Design review: a minibinder against a WYL domain-containing protein

A tryptophan on one of the target's strands is the landmark of this site, which also takes in neighbouring strands and helices. The target is a WYL domain-containing protein from Gammaproteobacteria, possibly just one domain of it, and the binder has 78 residues. Nothing here has been assayed: the structures and all effects on binding are model predictions.

Target sequence: MGYMSLSSPDEESRIIASHTLVCTPLRWHVRAYCEKNRAFRDFVLSRFRRINGLEGDADFTKADDKRWNNKIDIVLVPDSRLTDYQKAIIAYDYNMQEGKRVFSVRSALVPYAVQALNLDLTKIEARPQAQQLMVANLDEVRCHAF

Starting binder: GEPEFKDDKEDNKLIEALAKIIAKRQGFKNVKVVIEPDRVIVKDSKGEKADISASPFQEKDGAFSDEEIDINVVEVEQ

Co-folded model of the target and the binder:
Amino acid sequence: MGYMSLSSPDEESRIIASHTLVCTPLRWHVRAYCEKNRAFRDFVLSRFRRINGLEGDADFTKADDKRWNNKIDIVLVPDSRLTDYQKAIIAYDYNMQEGKRVFSVRSALVPYAVQALNLDLTKIEARPQAQQLMVANLDEVRCHAF
Amino acid sequence: GEPEFKDDKEDNKLIEALAKIIAKRQGFKNVKVVIEPDRVIVKDSKGEKADISASPFQEKDGAFSDEEIDINVVEVEQ
Repeated sequence: MGYMSLSSPDEESRIIASHTLVCTPLRWHVRAYCEKNRAFRDFVLSRFRRINGLEGDADFTKADDKRWNNKIDIVLVPDSRLTDYQKAIIAYDYNMQEGKRVFSVRSALVPYAVQALNLDLTKIEARPQAQQLMVANLDEVRCHAF
Repeated sequence: GEPEFKDDKEDNKLIEALAKIIAKRQGFKNVKVVIEPDRVIVKDSKGEKADISASPFQEKDGAFSDEEIDINVVEVEQ
């Protein structure tokens, strides 16, 4: 049961109980319980140079990480402003089933999923042909992205 | 002193160390670590895999097994 220390010359040292290495589109993170913040958080791995295992009772595990253990769907559909013909093309291009593409994603990873899908949850392009896709459950996804 | 450049070997050392620590927390011993661009594979001497890495999307579309080439909507590499 292990806390560990992550440190580098340029970053404050962190006492954490790591549970998962996360591959994101940009870089590796470690998801861990952070003692200072008393919360599960992601740490950018490249900002740290050294780890040391520590003795200690880390009672917080992957099973205790609520955002890790809660999954939501990200539901993509063709832009509603497109014609039916245009929507069919988009549905084919994105391999949609029943007019949609669904990704089941852990709540903790929603920000990275949004990034990987190249979605902008804050605005919609003026031209539907440039937009192509919409998030059918936008409000739900937003709640987990922020 | 090391040079100012990030060295892939230094990153891999940190990833390997973390992977071993996480696997040890799960009760694994004498593990081997394989670092791939998009995942880290950790197995003990009996071939049991530790659940130590993840990505935002899971490889569940179309009943893939561990030995199959995954097909993944999120592989929009460049």

The binder's first helix lies against target residues that include L21, W28, L45 and I51. A binder loop runs along the target strand bearing L21 and C23, then reaches the helix bearing Y112 and A113. Each round makes replacements in the parent, the best design so far, and is judged against it.

Round 1. P to A at position 56 is expected to hurt badly. The proline, in the binder's loop, packs against target Y112 and A113. Alanine loses both, forming a backbone hydrogen bond with target C23 instead. The binder shifts, and its L18 leaves target L45. The proline ring probably both supplies a nonpolar surface and holds the loop in shape.

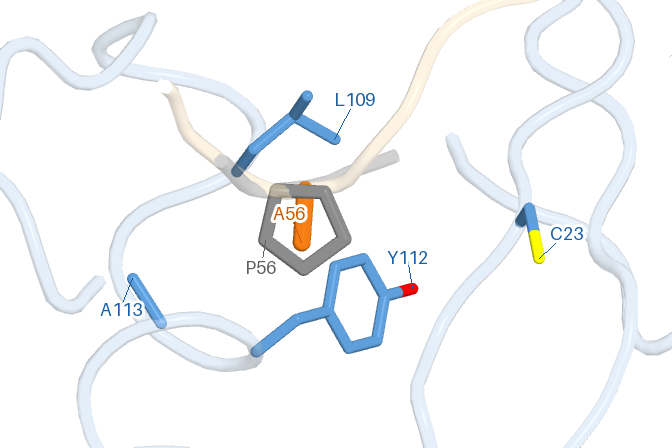
P to A at position 56 beside target C23, L109, Y112 and A113, with the old side chain gray, the new one orange and target residues blue. Dashes in these pictures mark polar contacts in a single prediction; only those that persist from model to model count as bonds in the text.

Round 2. F to K at position 57 is also expected to hurt severely. This loop phenylalanine sits among target F103, V105, A113, A116 and L117, an entirely nonpolar pocket. With lysine, no reliable binding arrangement emerges, plausibly because a charged chain is costly to bury and cannot stand in for the ring.

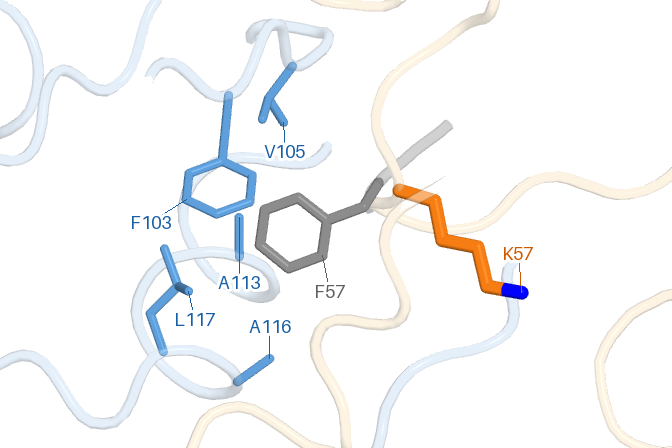
F to K at position 57, with target F103, V105, A113, A116 and L117.

Round 3. Together, E to R at position 36 and D to S at position 51 are expected to hurt. Binder strand residue 36 only grazes target W28 in either form. In the loop, serine keeps the backbone hydrogen bond to target K62 but lacks the charge for aspartate's salt bridge, and the binder moves. The lost bridge may matter, though the two replacements cannot be separated.

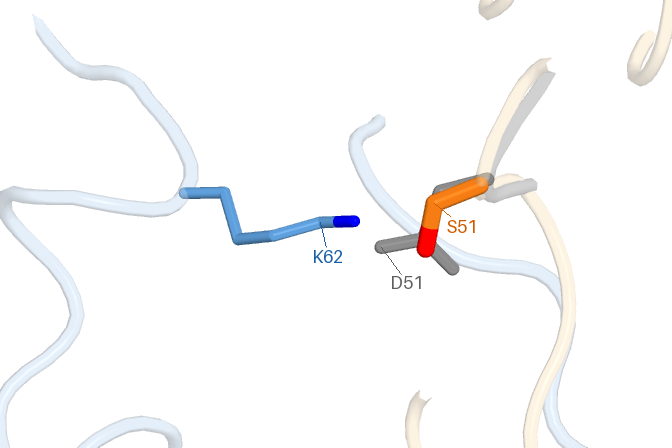
D to S at position 51 next to target K62.

Round 4. E to D at position 67 is expected to make no real difference. Neither acid keeps a lasting contact with the target from this binder loop, and shortening the side chain preserves its charge. The parent stays.

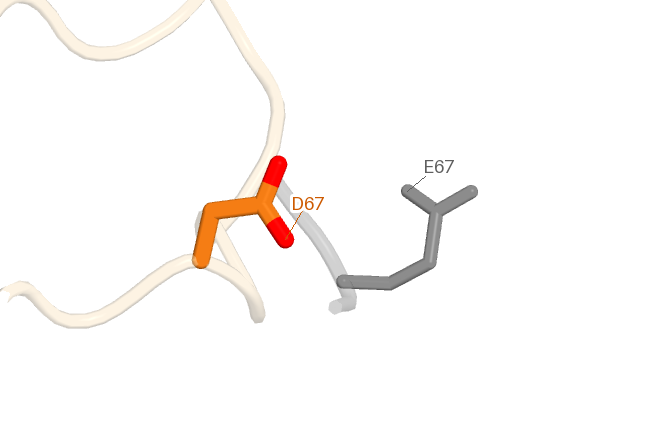
E to D at position 67, with the old binder overlaid on the new pose and no target residue near enough to draw.

Round 5. L to Q at position 14 leaves expected binding about level. On the binder's helix, leucine packs against target L45 and I51. Glutamine keeps I51 and hydrogen-bonds to the backbone of target F48. The binder shifts, loosening contacts at its L18 and I21, so the new bond may simply offset lost packing.

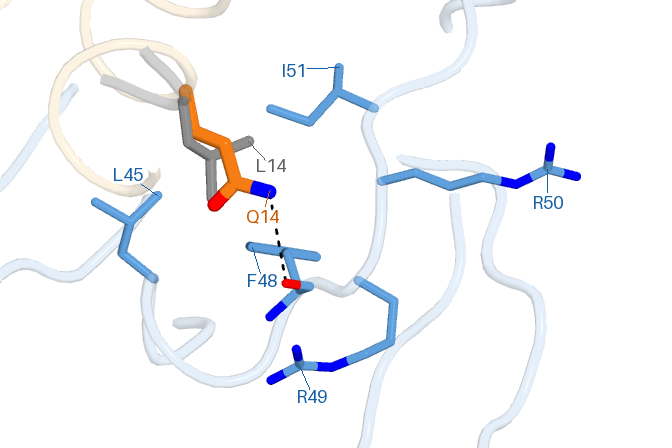
L to Q at position 14 among target L45, F48, R49, R50 and I51.

Round 6. F to Q at position 57 is expected to hurt a great deal. The binder moves, and glutamine merely brushes target A116 where phenylalanine filled the pocket. Since a neutral polar residue also fares poorly, lysine's charge is unlikely to be the whole explanation for round 2.

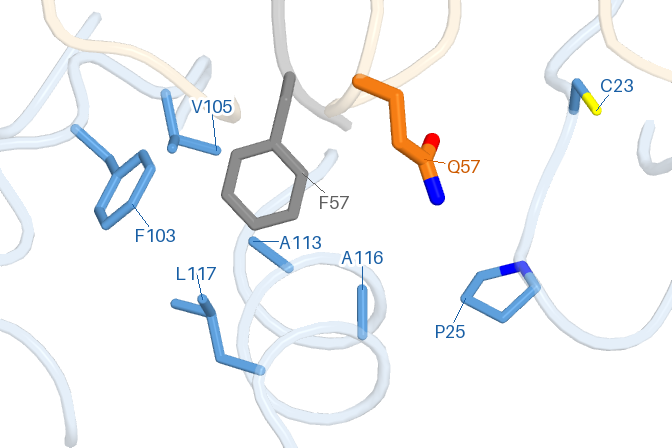
F to Q at position 57, with target F103, V105, A113, A116 and L117.

Round 7. P to R at position 56 is expected to hurt. Arginine gives up target Y112 and A113 and hardly reaches C23. The binder's helix resettles, gaining target R50 and N52 while its L18 loses target L45. A long, flexible side chain seems a poor substitute for the compact ring.

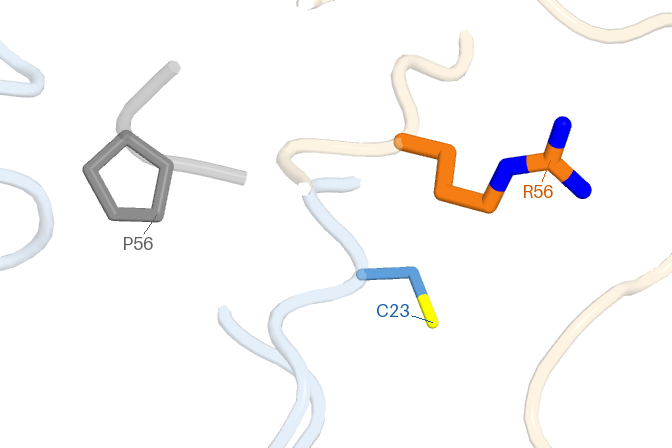
P to R at position 56 near target C23, with the old binder overlaid on the new pose.

Round 8. With K to V at position 6, expected binding is essentially unchanged. Neither residue holds a contact with the target from this loop. Binder R25 picks up target M1 elsewhere, to no evident benefit.

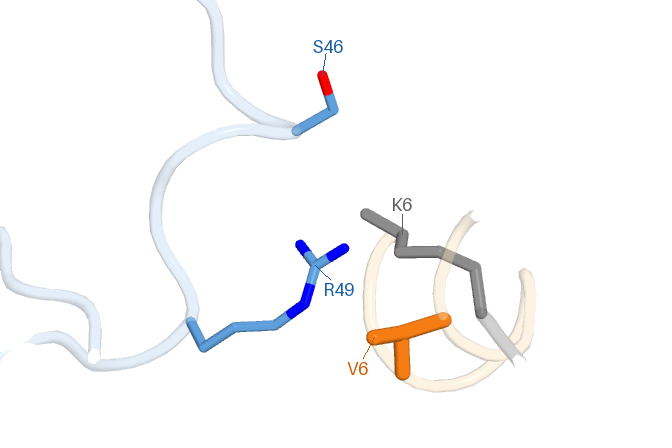
K to V at position 6 near target S46 and R49.

Round 9. K to Y at position 6 is likewise expected to be neutral. The aromatic ring finds no steady partner either, which suggests that the side chain here matters little in this parent.

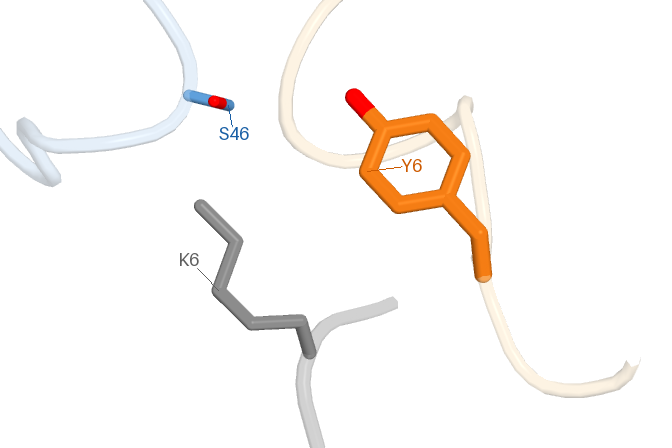
K to Y at position 6 near target S46, with the old binder overlaid on the new pose.

Round 10. L to F at position 18 is expected to help. From the binder's helix, leucine touches target M4, L21, L45 and I51. As the binder adjusts, phenylalanine loses M4, keeps the other three and adds target M1, I16, S18, V30 and F48. The larger ring appears to fill a mostly hydrophobic hollow that leucine only partly occupies. This design becomes the parent.

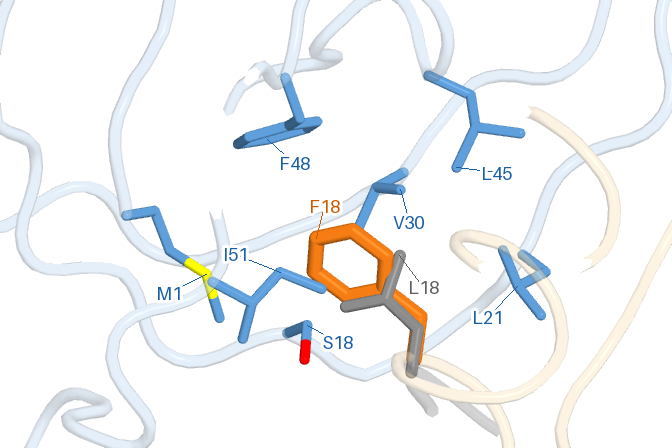
L to F at position 18 among target M1, S18, L21, V30, L45, F48 and I51.

Round 11. Combining R to W at position 39 with F to W at position 57 is expected to hurt heavily. Binder strand residue 39 skims target W28 before and after. W57 retains only target F103 from the pocket, while binder I69 and I71 move onto target F103 and A116. Tryptophan may be too bulky for the pocket, although it is not tested alone.

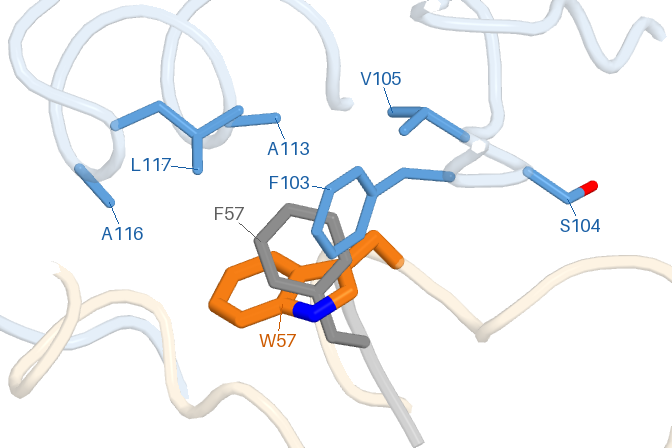
F to W at position 57, with target F103, V105, A113, A116 and L117.

Round 12. F to L at position 18 with A to L at position 54 is expected to hurt greatly. No dependable complex is predicted. In the parent, loop residue A54 forms backbone hydrogen bonds with target L21 and C23 and rests on target W68. Restoring leucine at 18 forfeits the ring's packing, but the starting binder docks with that leucine and differs from this variant only at 54. That points to L54, perhaps because its bulk is hard to accommodate.

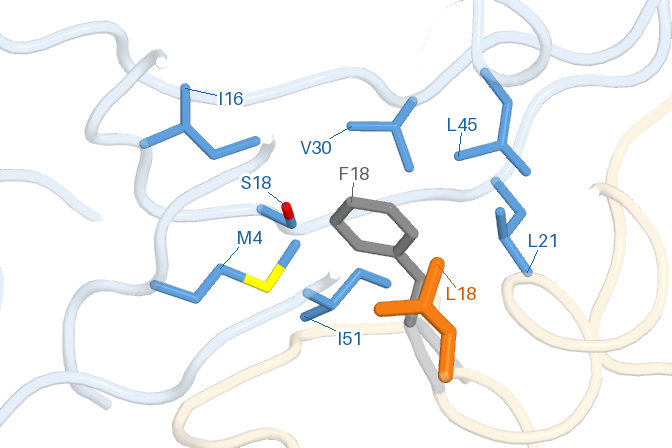
F to L at position 18 among target I16, S18, L21, V30, L45 and I51.

Round 13. I to L at position 15 with S to D at position 65 is expected to help. Helix residue 15 keeps target W28 and L45 and now reaches L21 too. With a shift of the binder, its D11 meets target L45 and its A17 meets target I51. Loop residue 65 has no stable contact in either form. Leucine's different branching may seat the helix better, but credit belongs to the pair, and both replacements enter the new parent.

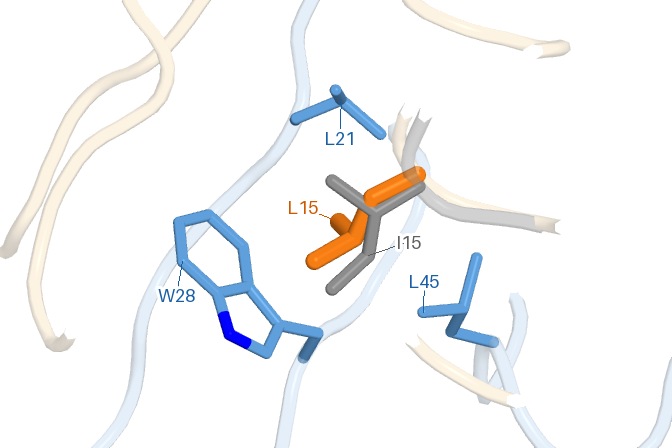
I to L at position 15 against target L21, W28 and L45.

Round 14. L to Y at position 15 is expected to hurt sharply. Tyrosine still touches target W28 and L45 but loses L21. The helix shifts: binder D11 and L14 leave target L45, and binder A17 leaves target I51. This spot seems sized for an aliphatic side chain, with a ring displacing its neighbours.

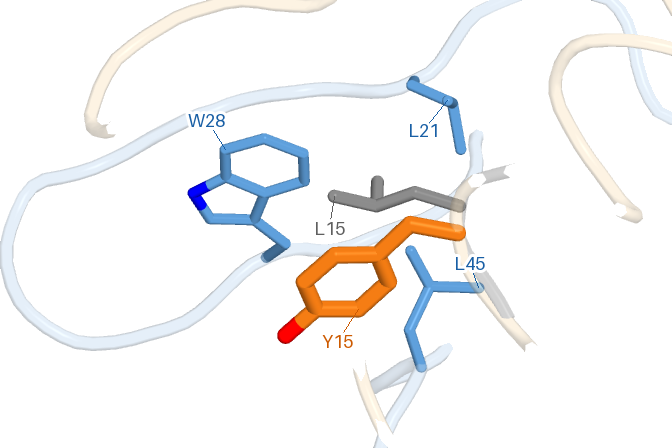
L to Y at position 15 against target L21, W28 and L45.

Round 15. F to A at position 18 is expected to hurt. Alanine makes only glancing contact with target M4, L21 and I51. The binder moves and its L14 and I21 find additional partners, but these apparently cannot make up for the emptied hollow.

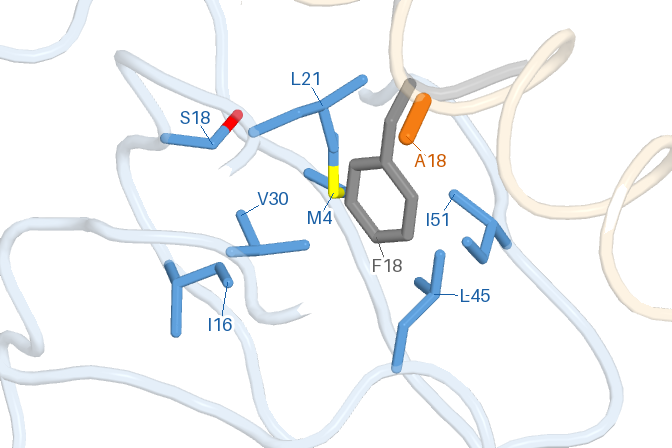
F to A at position 18 among target M4, I16, L21, V30, L45 and I51.

Round 16. The pairing of L to F at position 14 and P to E at position 56 is expected to hurt. In a shifted complex, F14 keeps target I51 and trades L45 for F48, R49 and R50. E56 keeps target Y112 and A113 and adds P25 and A116, while binder K6 gains backbone partners in target L45 and F48. These richer contacts do not explain the outcome. Losing proline's rigidity would fit rounds 1 and 7, but neither replacement is isolated.

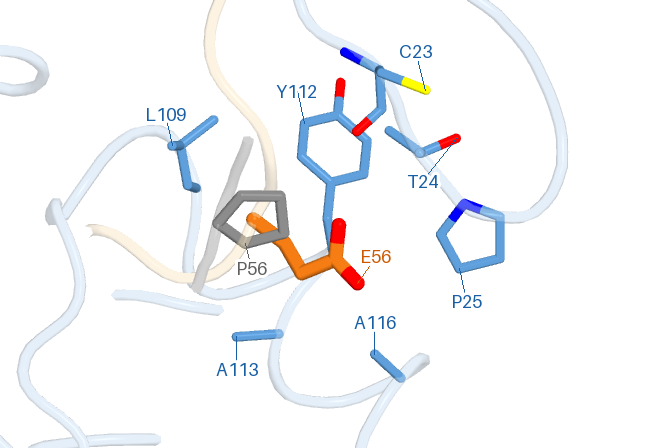
P to E at position 56 near target P25, Y112, A113 and A116.

Round 17. A to W at position 54 with E to Y at position 67 is expected to hurt markedly. W54 preserves the backbone bonds and target W68, and adds target R106 and L109; residue 67 stays uninvolved. However, the binder shifts, its D51 loses both links to target K62, and its A17 leaves target I51. Bulk at 54 is again a suspect, though the tyrosine cannot be excluded.

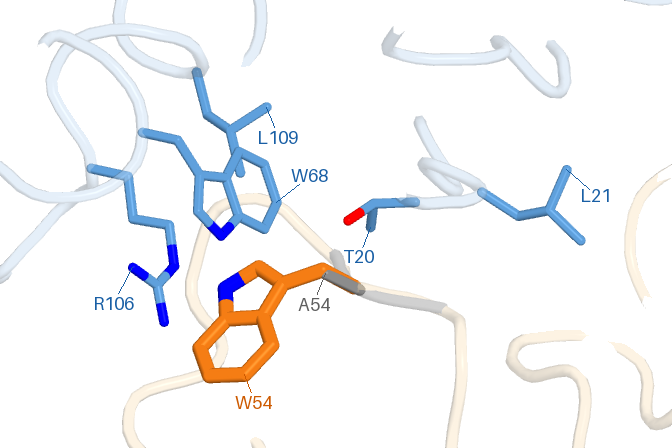
A to W at position 54 near target L21, W68, R106 and L109.

Round 18. I to W at position 69 with Q to T at position 78 is expected to change little. W69 brings a previously unengaged loop position onto target F103, while the terminal residue stays free. The binder moves, its S53 gains target W28, and its D51 parts from target K62. Gains and losses may cancel, so the salt bridge does not look indispensable.

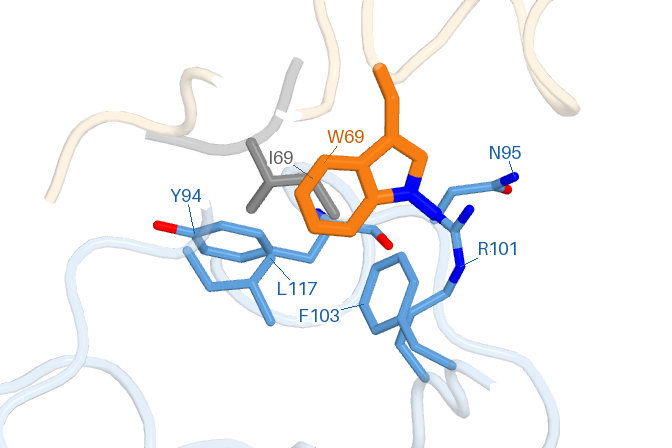
I to W at position 69 near target F103 and L117, with the old binder overlaid on the new pose.

Round 19. F to L at position 18 with D to A at position 51 is expected to hurt substantially. Leucine reaches just target M4, L21 and I51, and alanine loses both the hydrogen bond and the salt bridge to target K62. Helix and loop probably weaken together, though their shares of the loss are unknown.

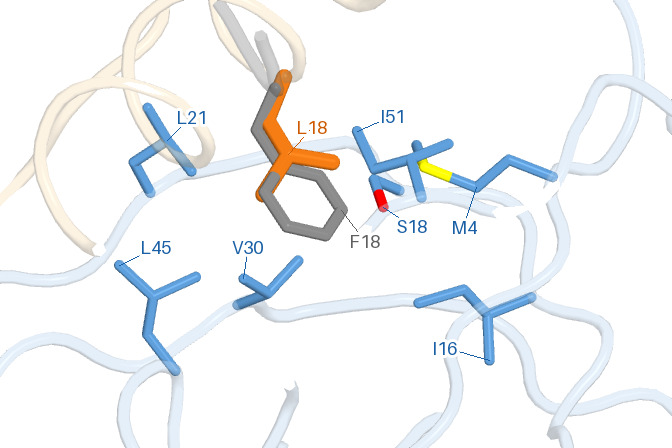
F to L at position 18 among target M4, I16, L21, V30, L45 and I51.

The best design overall comes from round 13 and carries I to L at position 15, L to F at position 18 and S to D at position 65. Its interface is modelled with confidence, and it is expected to bind far better than the start.

Final binder: GEPEFKDDKEDNKLLEAFAKIIAKRQGFKNVKVVIEPDRVIVKDSKGEKADISASPFQEKDGAFDDEEIDINVVEVEQ

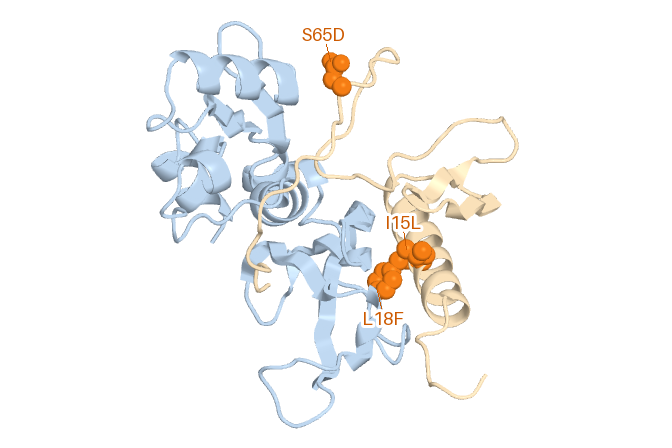
The final complex, with the target pale blue, the binder pale orange and the side chains that differ from the start as orange spheres.

The predictions favor two hydrophobic anchors, both phenylalanine. Binder F18 fills the hollow around target L21, V30, L45, F48 and I51, where leucine and alanine do less well. Binder F57 occupies the pocket of target F103, V105, A113, A116 and L117, where polar residues, and probably tryptophan, are best avoided. Beside these anchors, they favor leucine over tyrosine at binder position 15, against target W28, and proline at 56, against target Y112 and A113.

Between the anchors, binder I52 and A54 pair their backbone with target L21 and C23, and the predictions favor keeping residue 54 small. Aspartate at binder position 51 is worth retaining for target K62, though its value is never isolated. Binder position 14 accepts glutamine, and positions 6 and 67 tolerate the single replacements tried. Extra bulk is favored only where the target has room for it, since added contacts that displace the binder often bring no predicted gain.